The target is a cytokinin riboside 5'-monophosphate phosphoribohydrolase from Bacteroidota, possibly a single domain of it. The site is made of helices and adjoining loops, with both hydrophobic and charged side chains.

Target sequence: MTVCIFAASSSRIDSKYAEAASELGSLFARSGIDVVFGGGGIGLMGKIADAIISEGGNITGVLPSFMKEEGWGHHGLDEMIITNDMGERKKRMFEMSDAIVALPGGIGTLEELTEAITLKQLSLFRGPIIVLNTLGFYDRFFQFIEHMVESNFMRLEHKGIWEIVNTPEEAINALGKRKNDEDWRKIAKI

The starting design is a 64-residue minibinder: SNAELVRALMEEMEEFIEAAMDPGNGNGFTLEELSYILSMFHEQLEALAKDDPEARELAKDFFS

The predicted pose of the binder on its target:
């Protein structure tokens, strides 16, 4: 099983976010779950990559050439895929992955998460989408999603596309369930 | 400069998201519309940062 990670590259965040990222990385490695991510060496991206590497797990970075040229890649990776641009980076990350786990992050992470959900609505991504809601980080985003449903801008059935979890252990348990394939097929045919 | 344009664009993105998520606003987007708008901002940021290292540094947290 290969899991794609979306996470912040910022290093100036509450230590509880970093602790959850490190714990999740350790759990991926111990569970034999392969990881693909954006290839960065700082922030939550760096924390989860470091934890996986220290536990002997498998992780692959996907990084556009302009970021590699700036030295932004994680230096400890054995595998790094270099792409021509950000669009190719995202496409490669989706194609390699059986599932997605989104950690807290900024606007770039939100863009990645909303694209993943949209691709699953269109049956272009077929795996589970898990949102790790450390410290309630995504609460306001999901209140906004709830408003879309209440205002008829989004169908209630689409809330089955993702699963919200609060801990790294819950994220691992959610990945083991395999309930995702049936939910998105109903939505895609609508 | 492209760095100044990146800074302005990132401020517009932040204002857009704050306004969109305001529970008192009454306006709404579909999730597909939100994804499209964020994708358009992403493409514009990449174009501005393509050949300008200062602009890239300003936007690097977005490129995660």
């Amino acid at each position: 099983m290969t899991v794609c990670i979306f996470a912040a590259s910022s290093s100036r965040i509450d230590s509880k976010y970093a602790e959850a990222a490190s714990e999740l990385g350790s759990l991926f490695a111990r569970s034999g779950i392969d990881v693909v991510f954006g290839g960065g060496g700082i922030g939550l991206m760096g924390k989860i990559a470091d934890a996986i590497i220290s536990e002997g797990g498998n992780i692959t970075g996907v990084l556009p050439s302009f970021m590699k040229e700036e030295g932004w890649g994680h230096h400890g990776l054995d595998e790094m895929i270099i792409t021509n641009d950000m669009g190719e980076r995202k496409k490669r990350m989706f194609e390699m992955s059986d599932a997605i786990v989104a950690l807290p992050g900024g606007i770039g992470t939100l863009e990645e998460l909303t694209e993943a959900i949209t691709l699953k609505q269109l049956s272009l991504f077929r795996g589970p989408i898990i949102v790790l809601n450390t410290l309630g980080f995504y609460d306001r985003f999901f209140q906004f999603i709830e408003h879309m449903v209440e205002s008829n801008f989004m169908r209630l059935e689409h809330k089955g596309i993702w699963e919200i979890v609060n801990t790294p252990e819950e994220a691992i348990n959610a990945l083991g369930k395999r309930k995702n394939d049936e939910d998105w097929r109903k939505i895609a045919k609508i | 400069s492209n760095a100044e344009l990146v800074r302005a664009l990132m401020e517009e993105m932040e204002e857009f998201i704050e306004a969109a998520m305001d529970p008192g606003n009454g306006n709404g987007f579909t999730l597909e519309e939100l994804s499209y708008i964020l994708s358009m901002f992403h493409e514009q940021l990449e174009a501005l940062a393509k050949d300008d290292p200062e602009a890239r540094e300003l936007a690097k947290d977005f490129f995660s």

Every structure and binding outcome here is computed, so however plausible, none is a measurement. Swaps always refer to the binder, and each variant is compared with the current lead. At first that is the starting design, which has no reliable placement on the target and so no contacts to describe.

## Variant 1

T30I changes a loop, E46N helix 2 and D61Y helix 3. What is your call: keep, cut or indifferent?

Prediction: Cut; modelled binding worsens. Two acidic side chains are gone, but the binder still has no dependable position.

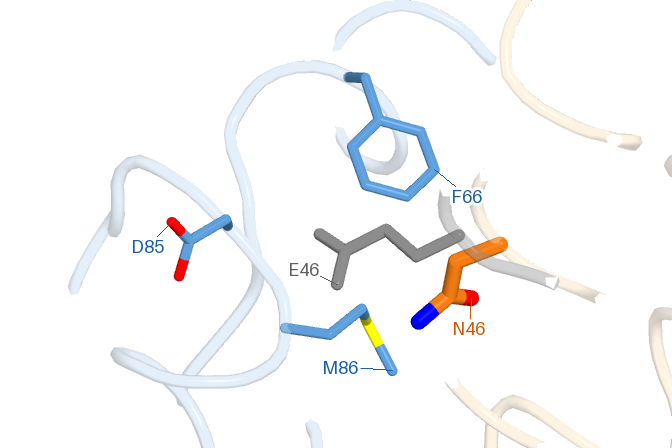
E46N near target F66, D85 and M86, with the old side chain gray, the new one orange and target residues blue. Here and below, any dashes link polar atoms that lie close in one sampled model; the discussion ignores those that don't recur across predictions.

## Variant 2

R56K, E57R and F62M all sit in helix 3. Do they bring stronger binding than the current lead?

Prediction: No, computed binding weakens. The helix becomes more positive and loses an aromatic ring, and docking remains uncertain.

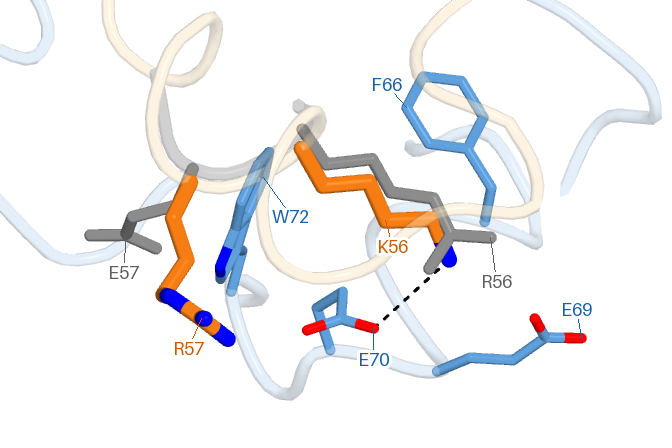
R56K and E57R with target F66, E69, E70 and W72.

## Variant 3

Claim: I17M in helix 1, with K60Y and D61Y in helix 3, makes a better binder. Agree or disagree?

Prediction: Disagree; it is expected to bind worse. Trading neighbouring charges for tyrosines yields no trustworthy interface.

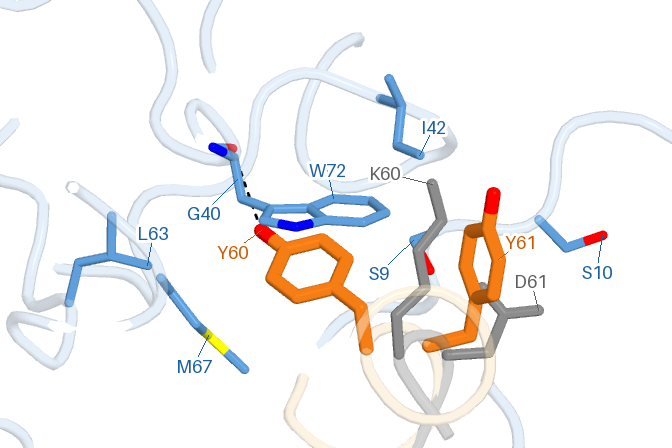
K60Y and D61Y with target residues including S9, S10, I42 and W72.

## Variant 4

F29Y adds a hydroxyl in a loop, E46I makes a helix 2 position hydrophobic, and R56E reverses a charge in helix 3. Does this favour binding or disfavour it?

Prediction: It disfavours binding in the model, with no settled contacts to explain why.

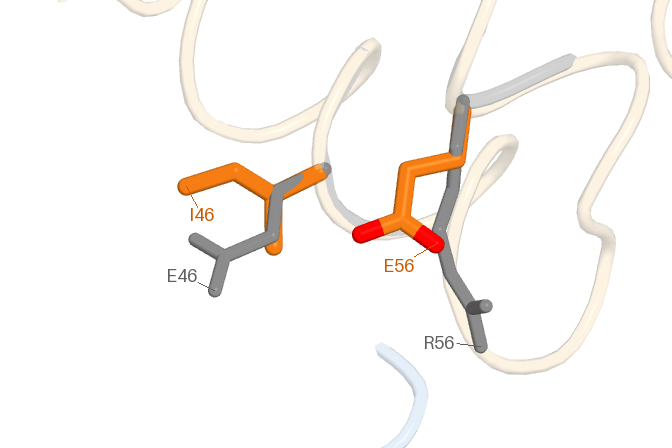
E46I and R56E, with the old binder laid onto the new pose and no target residue close enough to draw.

## Variant 5

E46D shortens an acid in helix 2, while R56V and F62N shrink side chains in helix 3. Is it true that binding is unaffected?

Prediction: No, predicted binding drops. The placement stays unresolved.

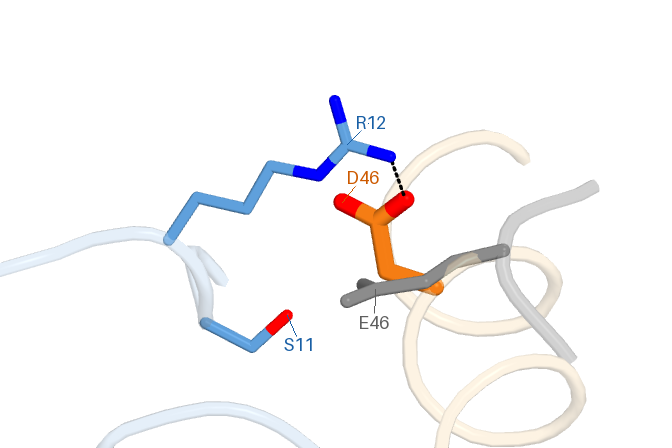
E46D with target S11 and R12, the old binder laid onto the new pose.

## Variant 6

E18G puts glycine in helix 1, L38F adds a ring to helix 2, and F63Y adds a hydroxyl to the tail. Keep, cut or indifferent?

Prediction: Cut; computed binding worsens. Glycine may loosen the helix, but without a reliable complex that is a guess.

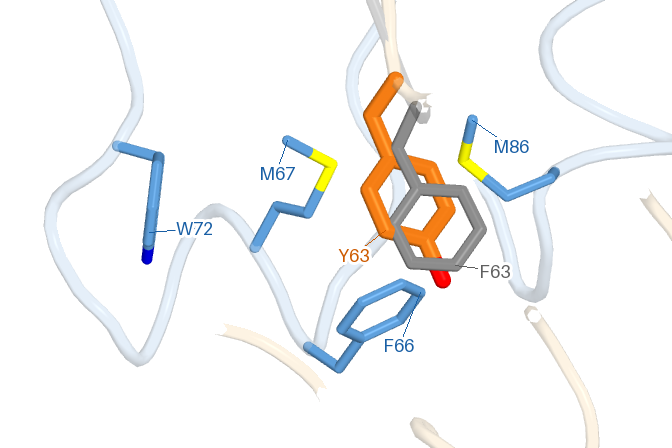
F63Y with target F66, M67, W72 and M86.

## Variant 7

R56N and E57D shorten helix 3 side chains, and F63H makes the tail more polar. Does stronger binding result?

Prediction: No, modelled binding weakens, and again no clear interface emerges.

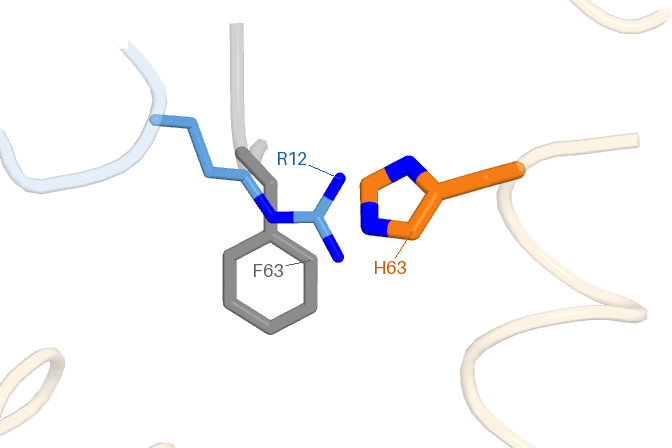
F63H with target R12, the old binder laid onto the new pose.

## Variant 8

Claim: M21W in helix 1, F62Y in helix 3 and F63K in the tail beat the current lead. Do you agree?

Prediction: Disagree; predicted binding is worse. Where this variant sits is too uncertain to suggest a cause.

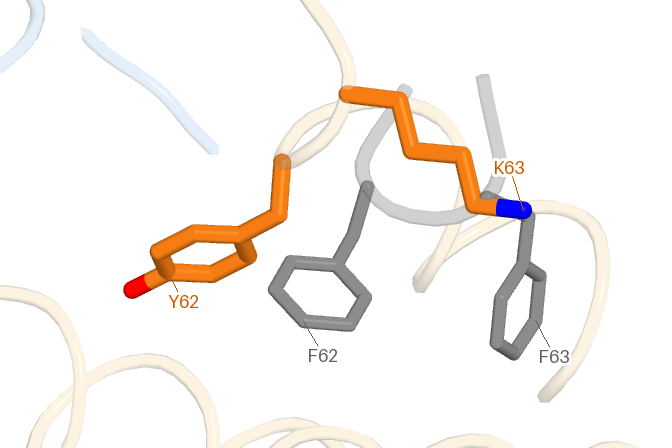
F63K and F62Y, with the old binder laid onto the new pose and no target residue within drawing range.

## Variant 9

L31N and S39N put amides in helix 2, and D61L removes an acid from helix 3. Is binding favoured or disfavoured?

Prediction: Disfavoured, by computation. The binder remains poorly located, and the starting design is still the current lead.

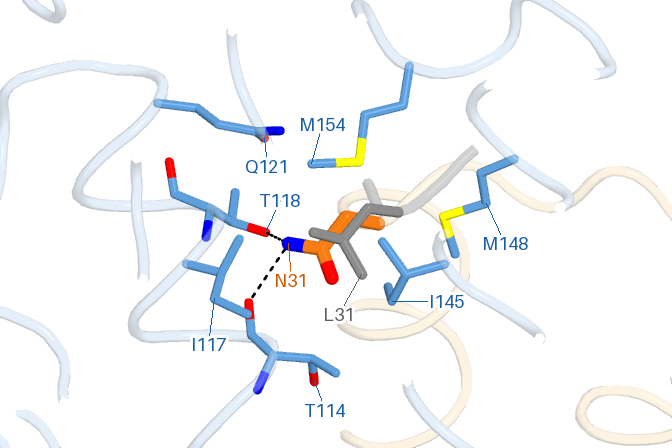
L31N with target residues including T114, I117, I145 and M148.

## Variant 10

Q44E adds an acid to helix 2, while R56K and K60R exchange basic residues in helix 3. Would binding stay the same?

Prediction: No, predicted binding rises, and all three swaps carry forward. The binder now has a credible placement. Its K56 lies against target F66 and W72 and forms a salt bridge with target E70. Its R60 rests on target I42 and W72, with a backbone hydrogen bond to target S9. Binder E44 makes no lasting contact.

Long basic side chains probably suit this patch, where their carbon stems can cover rings near acidic groups. No single swap earns the credit, and R56K also appears in the less successful variant 2.

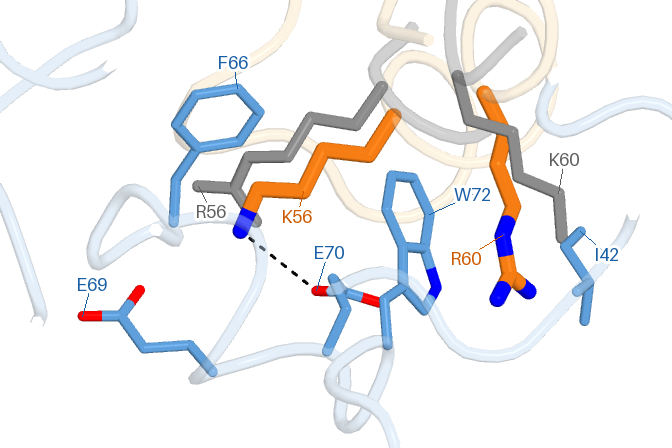
R56K and K60R with target I42, F66, E69, E70 and W72.

## Variant 11

I17N changes a residue touching target I107, E32Y one touching target T118, and R60Y the arginine on target I42 and W72. Keep, cut or indifferent?

Prediction: Cut; modelled binding worsens sharply, and the placement becomes unreliable again. A polar amide probably suits target I107 poorly, and tyrosine may not replace arginine's flexible reach, but the effects cannot be separated.

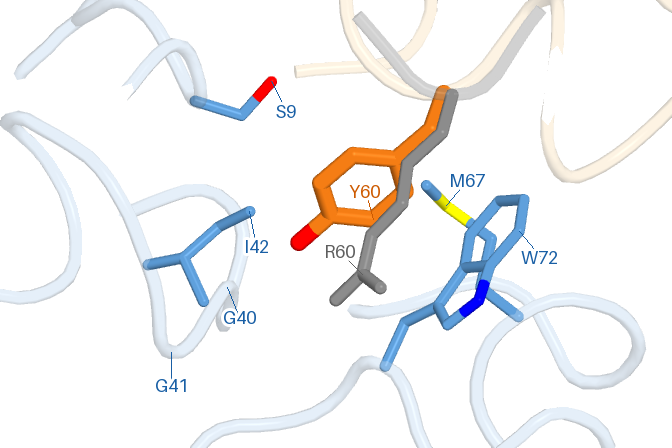
R60Y with target residues including S9, I42 and W72.

## Variant 12

G28I alters a loop residue that grazes target F153. H42F alters a helix 2 residue in light contact with target G108 and E111. Is binding stronger?

Prediction: Yes, far stronger binding is predicted, and both swaps join the current lead. Binder I28 still only brushes target F153, but F42 settles against target I107, G108 and E111. Elsewhere, binder K50 now meets target F66. The nonpolar ring plausibly fills its space better than histidine, though it is not tested alone.

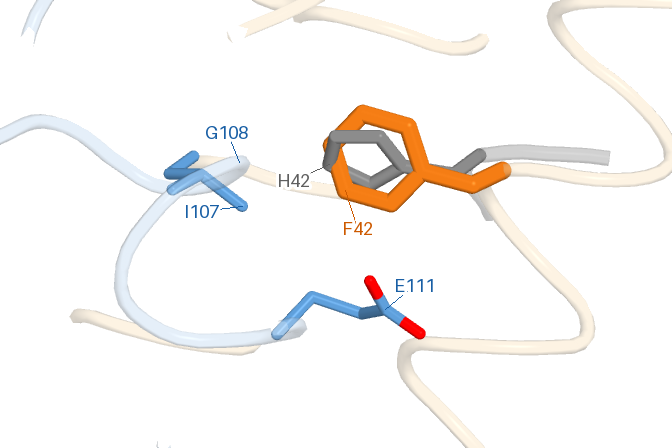
H42F with target I107, G108 and E111.

## Variant 13

In the loop, binder I28 skims target F153, and T30 skims target M148 and F153. Claim: I28L with T30W binds better. Agree or disagree?

Prediction: Disagree; computed binding is about equal, so neither is kept. Both new side chains lean on target F153, and L28 also reaches target H147. Extra contact at this edge seems to add little.

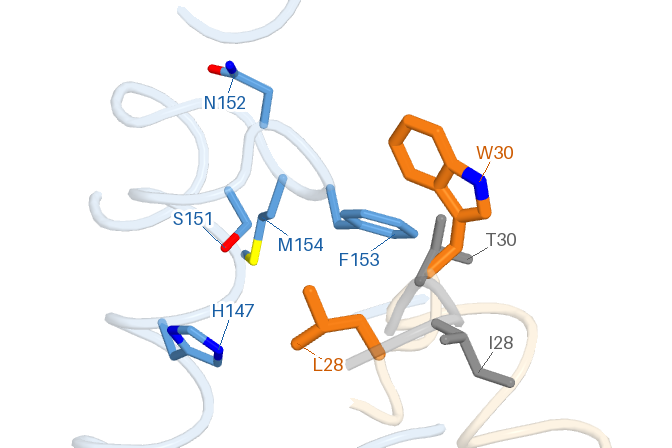
I28L and T30W with target residues including H147, F153 and M154.

## Variant 14

A20W enlarges a helix 1 residue just touching target F144. E46F replaces a glutamate that contacts target F66, D85 and M86 and hydrogen bonds to the M86 backbone. Do these favour binding or disfavour it?

Prediction: They strongly disfavour it in the model. Binder W20 reaches target F141, F144 and M148, but binder M21 and L34 lose target F144, and binder L31 loses target M148. Binder F46 touches target F66, M67 and M86 without the hydrogen bond, and binder F63 gains contacts. Tryptophan may crowd out its neighbours, while phenylalanine gives up a polar anchor.

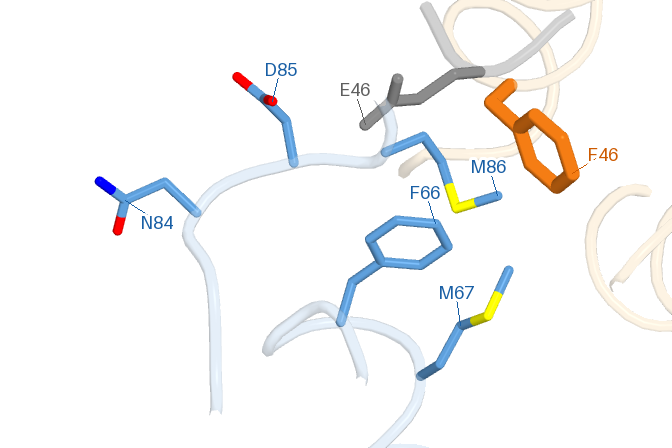
E46F with target F66, M67, N84, D85 and M86.

## Variant 15

I17V trims a residue on target I107 and L110. L31I reshapes one against target T114, I117, I145, M148 and M154. E32A removes an acid beside target T118. Is binding left unaffected?

Prediction: No, predicted binding rises, and all three enter the current lead. Binder V17 and I31 keep the same partners, while A32 hardly reaches target T118. The contacts do not explain the gain; a subtler fit or the loss of an unpaired charge might.

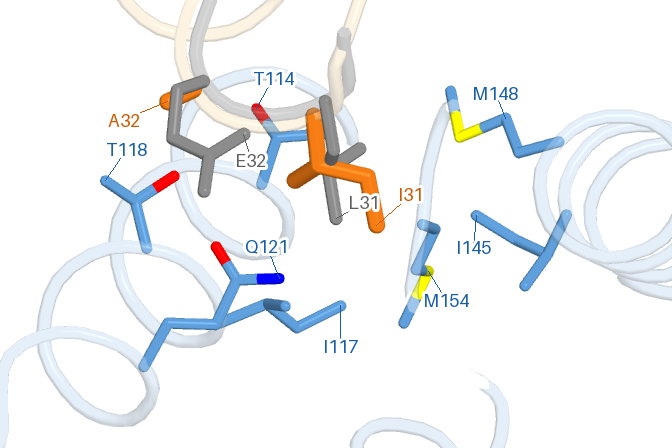
L31I and E32A with target residues including T114, I117, T118 and M148.

## Variant 16

A19Y in helix 1 and A49V in helix 2 change residues with no regular target contact. N27A changes a loop residue on target H147. Keep, cut or indifferent?

Prediction: Indifferent; modelled binding is flat, and the current lead stands. Binder A27 touches target H147, M148 and F153, with a backbone hydrogen bond to H147. Binder V49 meets target F66, Y19 stays unengaged, and F62 gains a backbone bond with target G108. These added contacts bring no evident benefit.

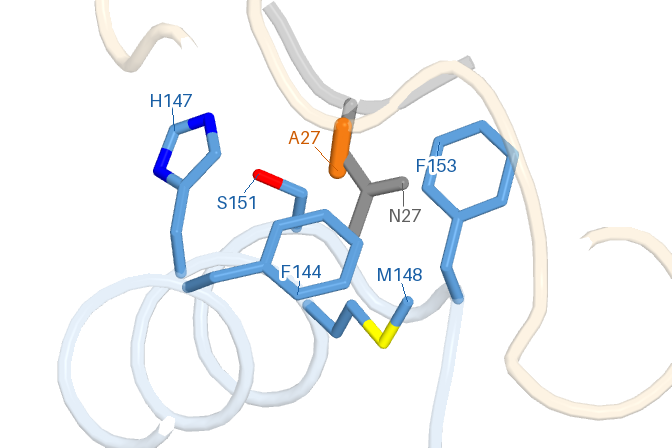
N27A with target residues including H147, M148 and F153.

## Variant 17

I31V shortens the residue in the hydrophobic patch around target I117, and R60W changes the one on target I42 and W72. S64F replaces the terminal serine, which touches target G108 and hydrogen bonds to target E112 and, through the backbone, R89. Does binding strengthen?

Prediction: No, computed binding weakens greatly. Binder V31 loses target I145 and M154, while W60 keeps its partners. Binder F64 lies against target G40, M45, L63, M67 and R89, without serine's hydrogen bonds. Binder K56 also loses its salt bridge to target E69 and its bond to the F66 backbone, and binder D61 its bond to target S9. An underfilled patch and disrupted polar contacts probably both contribute.

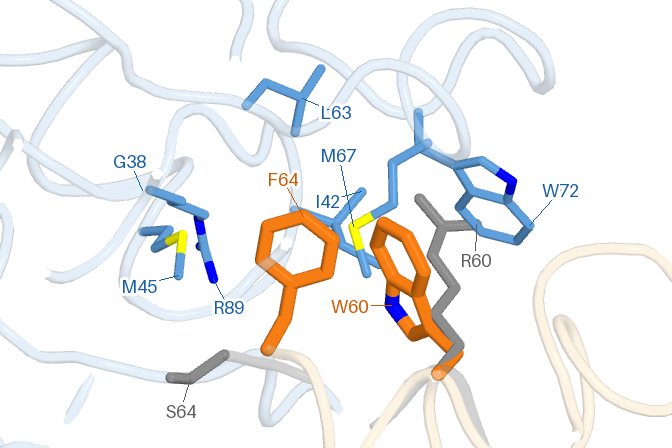
S64F and R60W with target residues including I42, M45, W72 and R89.

## Variant 18

In helix 2, binder L34 touches target T114 and F144, while A49 has no steady partner. Claim: L34I with A49V binds better. Agree or disagree?

Prediction: Disagree; binding is expected to be about equal, and neither is kept. Binder I34 retains only target F144, and V49 again meets target F66. Binder F62 gains a backbone bond with target G108 as binder D61 loses its bond to target S9. The gains and losses may cancel.

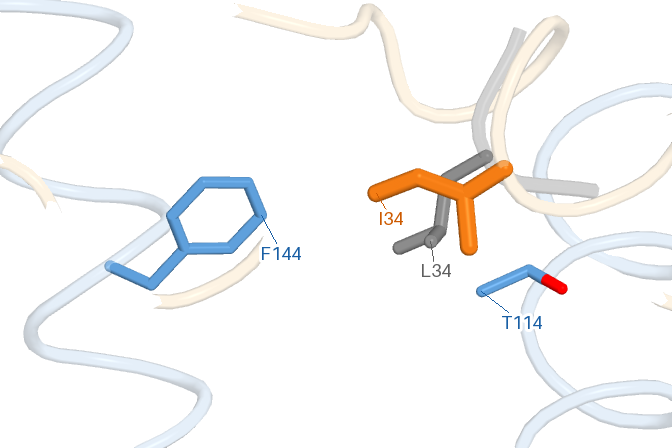
L34I with target T114 and F144.

## What this target wants

The best design is variant 15, carrying I17V, G28I, L31I, E32A, H42F, Q44E, R56K and K60R. It is predicted to bind far better than the start, with a confidently modelled interface.

Its sequence: SNAELVRALMEEMEEFVEAAMDPGNGNIFTIAELSYILSMFFEELEALAKDDPEAKELARDFFS

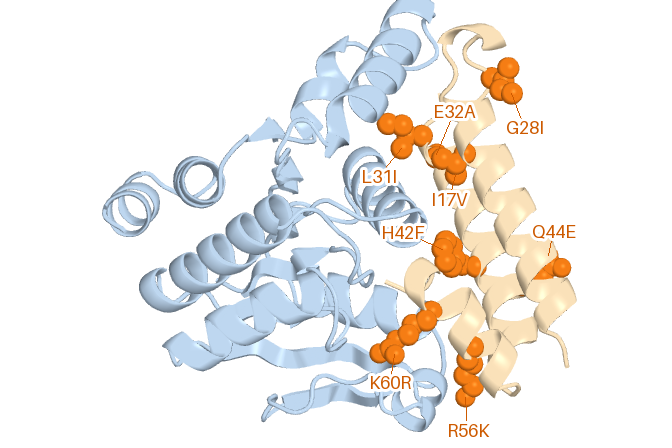
The whole final complex, with the target pale blue, the binder pale orange and side chains that differ from the start as orange spheres.

The predictions favour a hydrophobic face of well-fitted side chains. Binder V17 covers target I107 and L110, M21 and L34 meet target F144, and L38 meets target L110. Binder I31 spans the patch around target I117, I145 and M154. Aromatic binder F42 and F62 contact target I107, while F63 lies on target F66, M67 and M86.

Beside that face, they favour polar anchors: binder E46 bonding to the target M86 backbone, K56 pairing with target E69 and E70, R60 lying on target I42 and W72, and a small S64 bonding to target R89 and E112.

Because swaps come in groups, the cautions are inferences. The predictions argue against large rings at binder positions 20, 46, 60 and 64, asparagine at 17 or 31, and shortening 31 to valine. Extra contact from binder positions 27, 30 or 49 brings no clear predicted gain.